Tuning a minibinder against an IclR family transcriptional regulator

The target is an IclR family transcriptional regulator from Microbacteriaceae.

Target sequence: MATPDPRQRLEILDKANAVVTALEGGELTASEIAERLDEPVSSVYRLIRTLLQLDWVMHGSTRGAYRLGLRMLAAGSAFFDTLDMRALFSPILMGMRDRTMLTVYLCLPSGLNATCIERLAGHGVRSLDMTLGSSMPLVSGGAPVAILAAMPDRETSEVLRRLDPPPEHRRLVESKIAAYRERGFVTTDGDVTRGVGGVAVPIFDHHGRVVAGLSVGGLRDDVIGREDLVEMVIGAGRECSELLGWAPEPDGVPAHEAQRGSARG

Starting binder sequence: DDDDERRRERRRLLRRFTRLFFRQVRRFERLGGDDEEDDARRPALERQFRRAQIAYLHSGDPAAQAALRLLIFLMAALAARRAR

The predicted pose of the binder on its target:
Amino acid sequence: MATPDPRQRLEILDKANAVVTALEGGELTASEIAERLDEPVSSVYRLIRTLLQLDWVMHGSTRGAYRLGLRMLAAGSAFFDTLDMRALFSPILMGMRDRTMLTVYLCLPSGLNATCIERLAGHGVRSLDMTLGSSMPLVSGGAPVAILAAMPDRETSEVLRRLDPPPEHRRLVESKIAAYRERGFVTTDGDVTRGVGGVAVPIFDHHGRVVAGLSVGGLRDDVIGREDLVEMVIGAGRECSELLGWAPEPDGVPAHEAQRGSARG
Amino acid sequence: DDDDERRRERRRLLRRFTRLFFRQVRRFERLGGDDEEDDARRPALERQFRRAQIAYLHSGDPAAQAALRLLIFLMAALAARRAR
């Protein structure tokens, strides 16, 4: 009974992952996949044959093209069904969408990125900022930057160091972090999508650690300068945090202020 | 209108139960200890509490409400045991 070389097994999985990753943007032919992976086309066909059998990949809409298979849909759906946070916050998120008619986003940090785990569509705007399941670096957008800003200073600095954004972008993010620490929310104004504004806040667990970001987005004129919207988003973030067991100091000190105070003393 | 009032009351009560439960979780965590069974019990109670929160929030089920109360008591008992 011969077993494969451990390095060979890891290599095959890395290549399978690369195929899946390449197909996340749309359908590709085997030749296009081979080019992206820097692999011989024959090797790609062998991978695809197995991936087709596993339903990780399926034939595309045109001859010779491939796309992500229905196994990926099933896996993603099962994953989303186990997200207690999504189910717990649902009435708060739906209430915000219904009252504002803006798009509501819930994001979780994942490494150096934030992944959208809930998106409730509003009116009048194509959703170009984030789609369900998509990821964005923590230095971009509203909810990701709110998560970044609410981390302890050491972790915020480490994320900035690892992502190493261009100097102008770094300065913009740092100004948003400072604004968050002063005012308790993050704003965006064309940061991701021209003409689209947003308001975002972090969500904290019972240890006071940021575990998610919540945002609303829509046409710039429906978002920017609206103090009522800001108050609503801050209130929703607080409600979500309270459902996770977050408790302000006696007298209701906001989590972002409490976490900063804790870090200093 | 009556449905809206019931939902608002559920949310208020759920926030109160959650505050009570996590007060005991924080007490347990602050006390420290090296009992492996107790350390495993706390996350299990948290998972059960989360599931009861979701069930109560979405349906108002009296059984879920009773579960929330029981879990608050069980977490308090666990924290009290650690205090010894």
């Amino acid at each position: 009974m011969a077993t494969p070389d451990p390095r060979q097994r890891l290599e095959i999985l890395d290549k399978a992952n690369a195929v899946v990753t390449a197909l996340e943007g749309g359908e590709l032919t085997a030749s296009e996949i081979a080019e992206r992976l820097d692999e011989p086309v024959s090797s790609v066909y062998r991978l695809i044959r197995t991936l087709l059998q596993l339903d990780w990949v399926m034939h595309g809409s045109t001859r010779g093209a491939y796309r992500l298979g229905l196994r990926m849909l099933a896996a993603g759906s099962a994953f989303f069904d186990t997200l207690d946070m999504r189910a717990l916050f649902s009435p708060i998120l739906m209430g915000m969408r219904d009252r504002t008619m803006l798009t509501v986003y819930l994001c979780l940090p994942s490494g150096l990125n934030a992944t959208c785990i809930e998106r409730l569509a509003g009116h009048g705007v194509r959703s170009l900022d984030m789609t369900l399941g998509s990821s964005m670096p923590l230095v971009s957008g509203g909810a990701p930057v709110a998560i970044l800003a609410a981390m302890p200073d050491r972790e915020t600095s480490e994320v900035l160091r690892r992502l190493d954004p261009p100097p102008e972008h770094r300065r913009l993010v740092e100004s948003k972090i400072a604004a968050y620490r002063e005012r308790g929310f993050v704003t965006t104004d064309g940061d991701v999508t021209r003409g689209v504004g947003g308001v975002a806040v972090p969500i904290f667990d019972h240890h006071g650690r940021v575990v998610a970001g919540l945002s609303v987005g829509g046409l710039r004129d429906d978002v920017i300068g609206r103090e009522d919207l800001v108050e609503m988003v801050i209130g929703a973030g607080r409600e979500c945090s309270e459902l996770l067991g977050w408790a302000p100091e006696p007298d209701g000190v906001p989590a972002h202020e409490a976490q900063r105070g804790s870090a200093r003393g | 209108d009556d449905d809206d009032e019931r939902r608002r009351e559920r949310r208020r009560l759920l926030r109160r139960f959650t505050r009570l439960f996590f007060r005991q979780v924080r007490r347990f965590e602050r006390l420290g200890g090296d009992d492996e069974e107790d350390d495993a019990r706390r996350p299990a109670l948290e998972r059960q509490f989360r599931r009861a929160q979701i069930a109560y929030l979405h349906s108002g089920d009296p059984a879920a409400q009773a579960a929330l109360r029981l879990l608050i008591f069980l977490m308090a008992a666990l924290a009290a045991r650690r205090a010894r």

Every structure and binding change here is predicted by a computational model rather than measured.

Q: Do the binder mutations R11I, V25S, E46D and L57F together do anything to binding?

A: Yes, they are predicted to weaken it. On the binder's first helix, R11 forms a salt bridge with target E239 and V25 rests against target H206. On its second helix, E46 grazes that histidine and L57 sits against target P91. The variant cannot be placed reliably on the target, so its contacts are unknown and no single mutation can be blamed. The starting design remains the current lead.

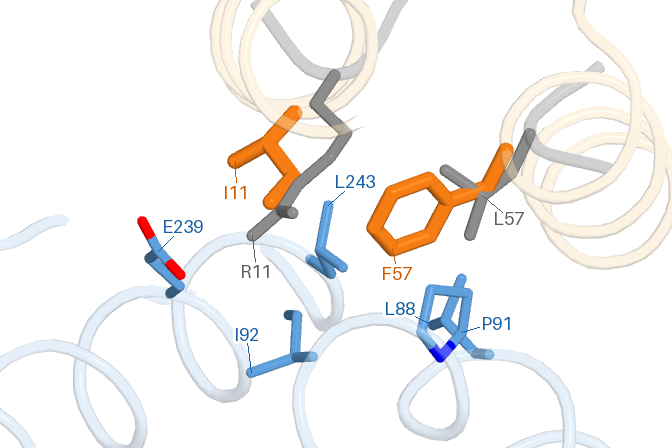
L57F and R11I are shown near target P91, I92 and E239, with old side chains gray, new ones orange and target residues blue. The close-ups each come from a single predicted structure, whose polar contacts are dashed; the text counts only contacts that most of the models share.

Q: Is it correct to say that the variant with R19Y, V25T, E29N and I54N outperforms the current lead?

A: No, its predicted binding is far worse. In the lead, binder E29 hydrogen bonds to target H206 and H207, while binder I54 nestles against target D84, A87 and L88. Binder V25 meets target H206, and binder R19 only brushes target E242. No dependable pose emerges for the variant. Asparagine may be too short at 29 or too polar at 54, but these effects cannot be separated.

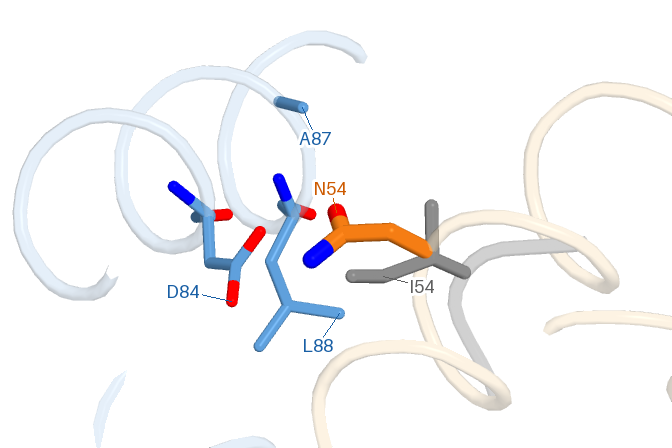
I54N is shown with target D84, A87 and L88.

Q: Good or bad for binding: L57M?

A: Good, with a large predicted gain, and this variant becomes the current lead. Methionine lies against target P91 just as leucine does, so the contacts alone do not explain the gain. Its unbranched, flexible side chain may fit the proline ring more closely while keeping the contact nonpolar.

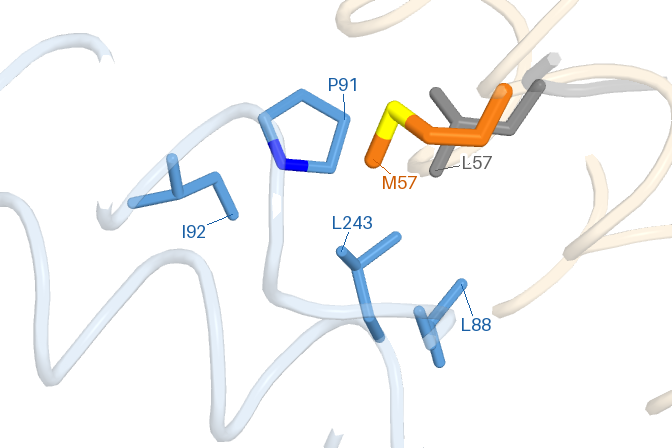
L57M is shown with target L88, P91, I92 and L243.

Q: Does L14F make any difference to binding?

A: Yes, it sharply weakens predicted binding, and the lead stands. Binder L14, on the first helix, makes a nonpolar contact with target L243. With phenylalanine there, the model finds no convincing bound arrangement. Both side chains are hydrophobic, so the likely problem is shape: a rigid aromatic ring may not fit where leucine does.

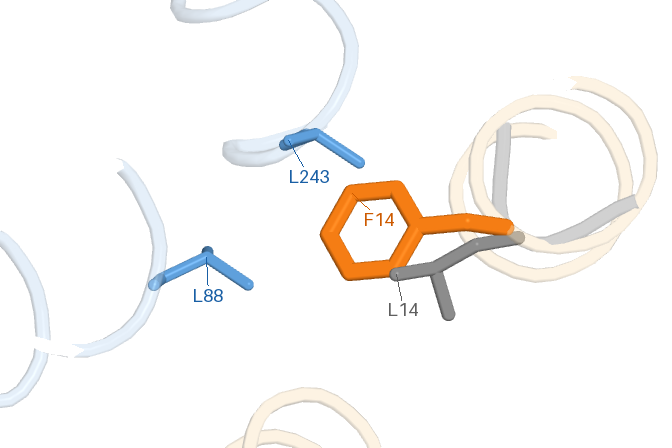
L14F is shown near target L88 and L243, with the variant laid onto the earlier design's pose.

Q: Does the variant with F22R and Q53N outperform the current lead?

A: No, it is predicted to fall far behind. Binder F22, on the first helix, lies across target H206, L244 and G245. Binder Q53, on the second, touches target L88 and hydrogen bonds to the backbone of target L243. The variant's placement is uncertain. Arginine puts a charge where an aromatic ring sits, and asparagine may be too short to reach the backbone, so either could be responsible.

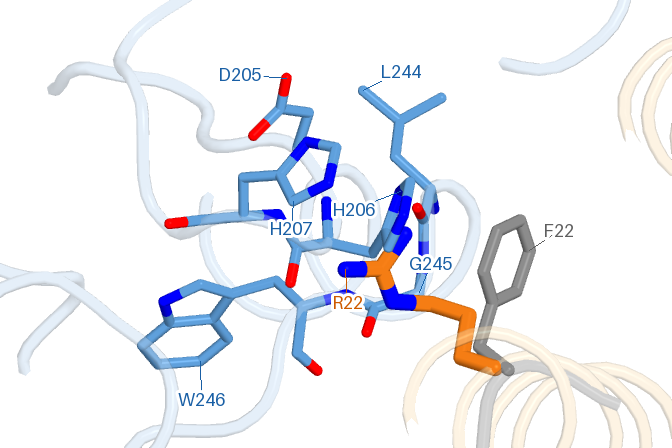
F22R is shown near target H206, L244 and G245, with the variant overlaid on the earlier design's pose.

Q: Good or bad for binding: L14G, F22L, R50Q and M57Y?

A: Bad, by a wide predicted margin, so none is kept. In the lead, binder L14 meets target L243, binder F22 covers the patch around target L244, binder R50 leans on target D84 and L88, and binder M57 meets target P91. The variant has no trustworthy pose. Glycine removes a side chain and tends to destabilize helices, which may contribute, but the other mutations also alter contact residues.

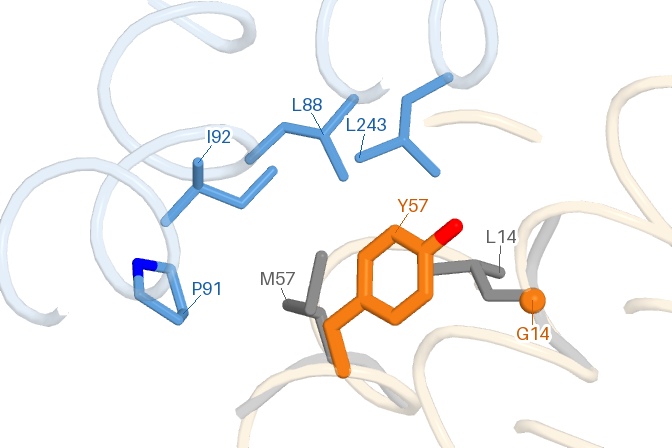
M57Y and L14G are shown near target L88, P91, I92 and L243, with the variant laid onto the earlier design's pose.

Q: Do R11L, L14F, F22L and R26D change binding at all?

A: Yes, they greatly weaken it in the prediction, and the lead is unchanged. Binder R11 pairs with target E239, while binder R26 hydrogen bonds to the backbone of target G245 and, in this lead, forms a salt bridge with target D251. Aspartate at 26 could repel that acid, though the variant cannot be positioned well enough to tell. Binder L14 and F22 supply packing around target L243 and L244. Since L14F is already very damaging alone, this result says little about the other mutations.

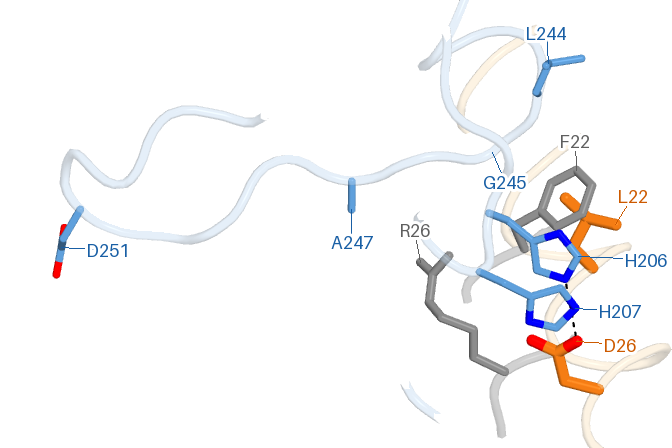
F22L and R26D are shown with target H206, L244, G245 and D251.

Q: Is it fair to say that the E29K variant binds better than the current lead?

A: No, it is predicted to bind worse. Lysine, like glutamate, hydrogen bonds to target H206 and H207 and rests against H207, so no lost contact accounts for the drop. The charge is reversed, however, which suggests that this histidine loop prefers an acidic partner.

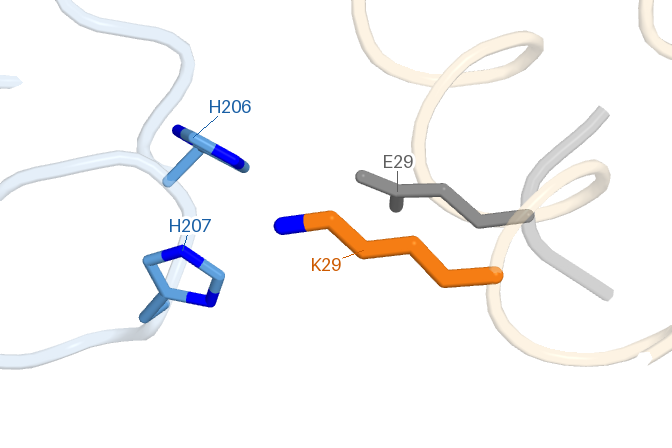
E29K is shown with target H206 and H207.

Q: Good or bad for binding: E46M with A66R?

A: Good. Predicted binding improves, and both mutations join L57M in the current lead. Binder E46 only skims target H206, whereas M46 settles against it, plausibly because methionine offers a flexible nonpolar surface to the ring. Binder position 66, on the third helix, has no lasting target contact as alanine or arginine. The visible change is at 46, but the gain belongs to the pair.

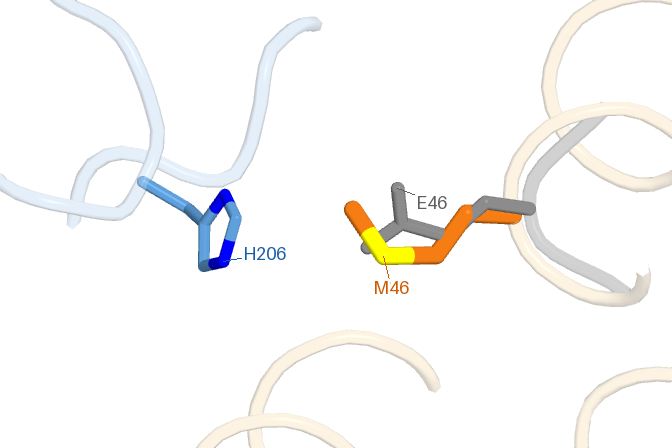
E46M is shown with target H206.

Q: Do R11V and V25N do anything to binding?

A: Not really. The prediction is about level, and the lead stays. Binder position 11 trades its salt bridge with target E239 for a nonpolar contact with target I92, while position 25 grazes target H206 either way. The pose shifts: binder R7 now meets target P91, and binder R15 lies against target E239 but also nears the like charge of target R238. Binder E29 loses its hydrogen bonds to the target histidines. These gains and losses may roughly cancel.

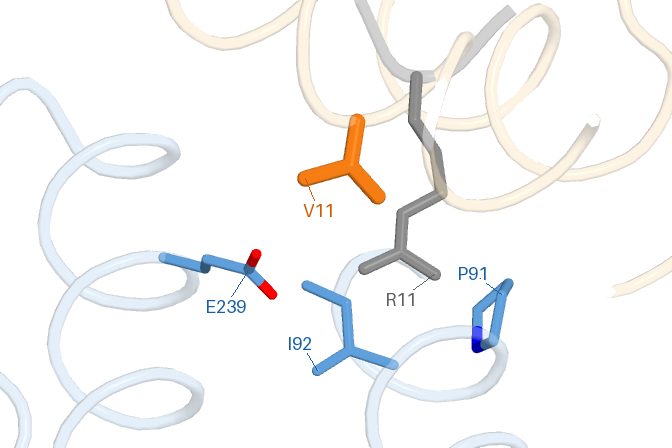
R11V is shown with target P91, I92 and E239.

Q: Does the variant with L14I and E29S beat the current lead?

A: No, its computed binding is far weaker. Binder L14 sits against target L243, but isoleucine hardly reaches it. Serine at binder position 29 loses the hydrogen bonds to target H206 and H207 and keeps no stable contact, probably because it is too short. Both sites loosen together, so their shares of the loss are unknown.

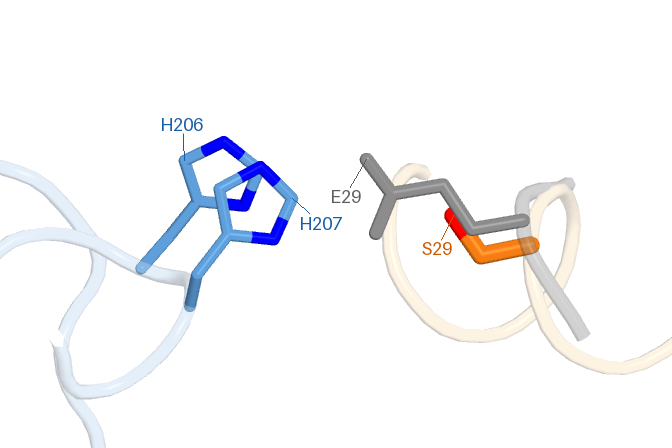
E29S is shown with target H206 and H207.

Q: Good or bad for binding: R50Y?

A: Bad, according to the model, and it is not kept. Binder R50, on the second helix, lies against target D84, whereas tyrosine contacts target L244 instead. Elsewhere, binder R15 loses a salt bridge with target E239. The new packing apparently does not repay these losses, and a positive side chain may simply suit the acidic D84 better.

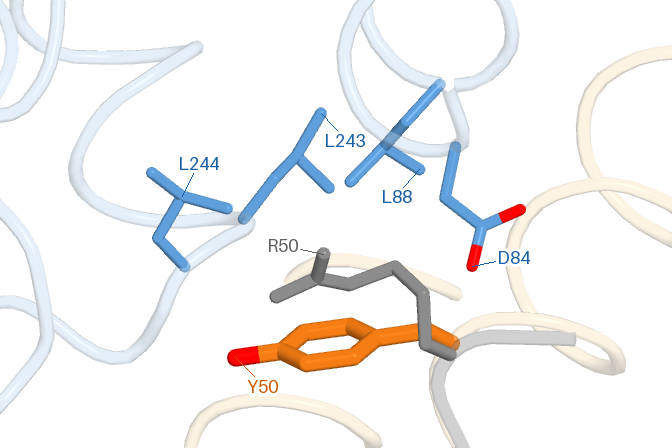
R50Y is shown with target D84, L88, L243 and L244.

Q: Do R11K, R26K, E29T and R50N have any effect on binding?

A: Yes, predicted binding drops steeply, and the lead holds. In the lead, these binder positions engage target E239, the G245 backbone, the H206 and H207 pair, and D84, respectively. The model cannot settle on a pose for the variant. The lysines keep the positive charge but lack arginine's broad hydrogen bonding group, while threonine and asparagine give up both reach and charge. Any of these could matter.

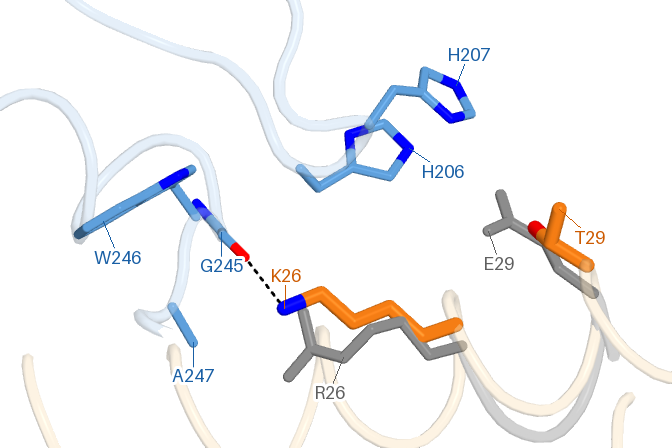
R26K and E29T are shown with target H206, H207 and G245.

Q: Is it correct to say that the E29L variant outperforms the current lead?

A: No, it is predicted to underperform by a large margin. Leucine's side chain cannot make glutamate's hydrogen bonds to target H206 and H207. It keeps only a glancing contact with H207, and the pose shifts. Lysine preserves those bonds and costs less against its own lead, which suggests that hydrogen bonding here helps hold the binder in place.

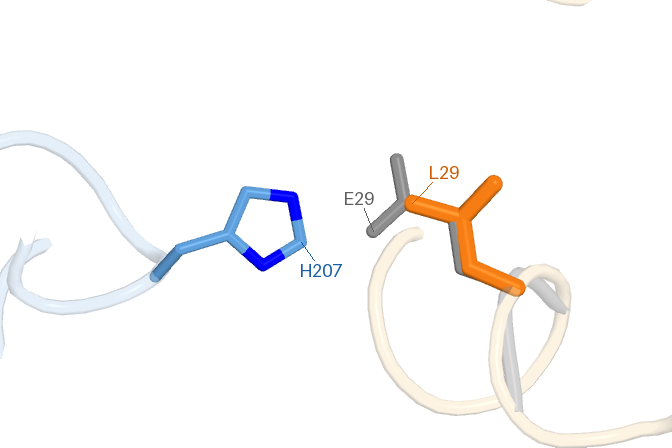
E29L is shown with target H207, with the old binder laid onto the new pose.

Q: Good or bad for binding: R30H with R50K?

A: Bad. Modelled binding weakens, and neither is carried forward. Binder position 30 has no persistent target contact before or after, and binder K50 rests against target D84 as arginine does. The contacts leave the loss unexplained. Positive charge alone may not be enough at 50, although an indirect effect of R30H is also possible.

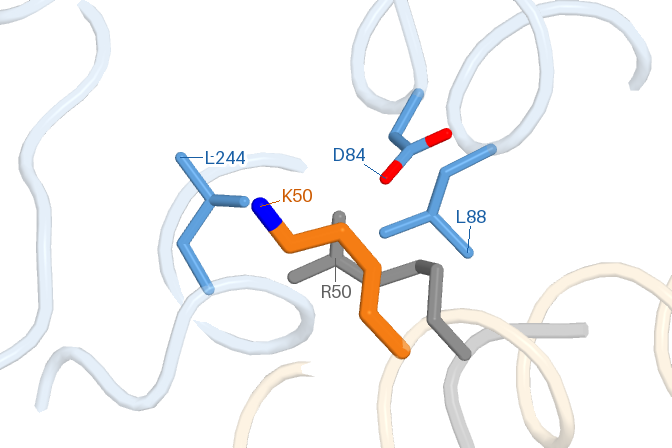
R50K is shown with target D84, L88 and L244.

Q: Do R8L, E9R, Q65K and L74S do anything to binding at all?

A: Yes, they are predicted to strengthen it, and this variant becomes the current lead. Binder positions 8 and 9 lie on the first helix and 65 and 74 on the third, and none holds a target contact before or after. The contact gained is elsewhere, with binder R15 settling against target E239. The effect is probably indirect, perhaps through charge balance or helix positioning, and cannot be assigned to one mutation.

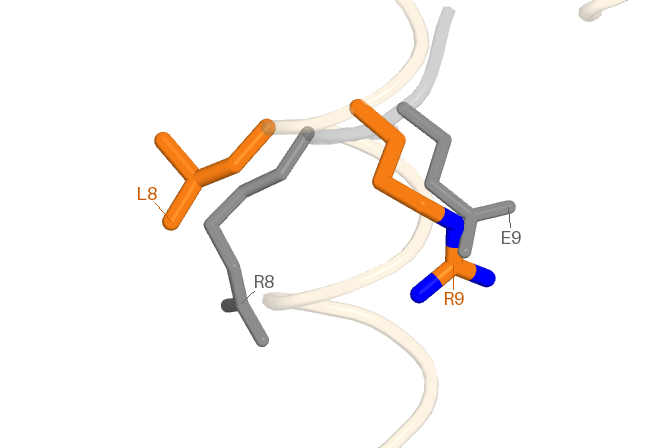
R8L and E9R are shown, with no target residue close enough to be drawn.

This last lead is the best design overall. It carries R8L, E9R, E46M, L57M, Q65K, A66R and L74S, has a confidently modelled interface, and is predicted to bind far better than the start.

Final binder sequence: DDDDERRLRRRRLLRRFTRLFFRQVRRFERLGGDDEEDDARRPALMRQFRRAQIAYMHSGDPAAKRALRLLIFSMAALAARRAR

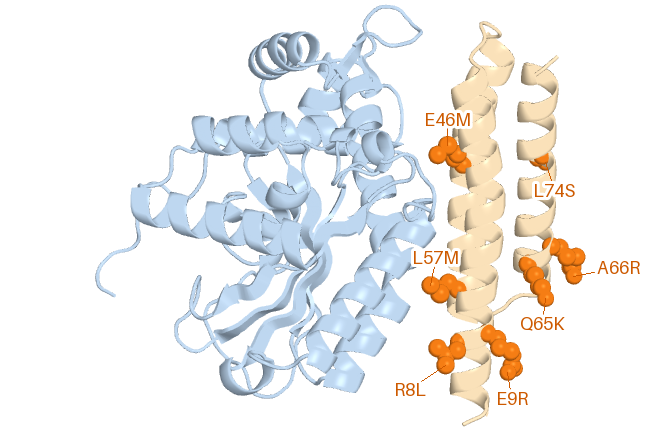
The whole final complex is shown with the target pale blue, the binder pale orange and the side chains that differ from the start as orange spheres.

The predictions favor a binder whose first two helices present a closely fitted nonpolar surface. Binder L14 and T18 meet target L243, binder F22 covers target H206, L244 and G245, and binder I54 sits against target D84, A87 and L88. The clearest preferences are leucine over phenylalanine at 14 and methionine over leucine at 57, which contacts target P91 and I92 in the final design. Methionine at 46 is less certain, since it arrives with A66R and is not among the final design's main contacts.

Around that surface, the predictions favor long polar side chains: glutamate at 29 for target H206 and H207, and arginine at 50 beside target D84. Binder R26, Q53 and H58 hydrogen bond to the target backbone at G245, L243 and A87, respectively, and binder R11 and R15 form salt bridges with target E239 and E242. These residues are not tested singly, and R11 can be replaced along with V25 at little predicted cost. The changes to avoid are an aromatic ring at 14 or 50 and a nonpolar or positive side chain at 29. Shortening the side chains at 29, 50 or 53, or replacing F22 or I54, also looks unfavorable, though that evidence comes only from combined mutations.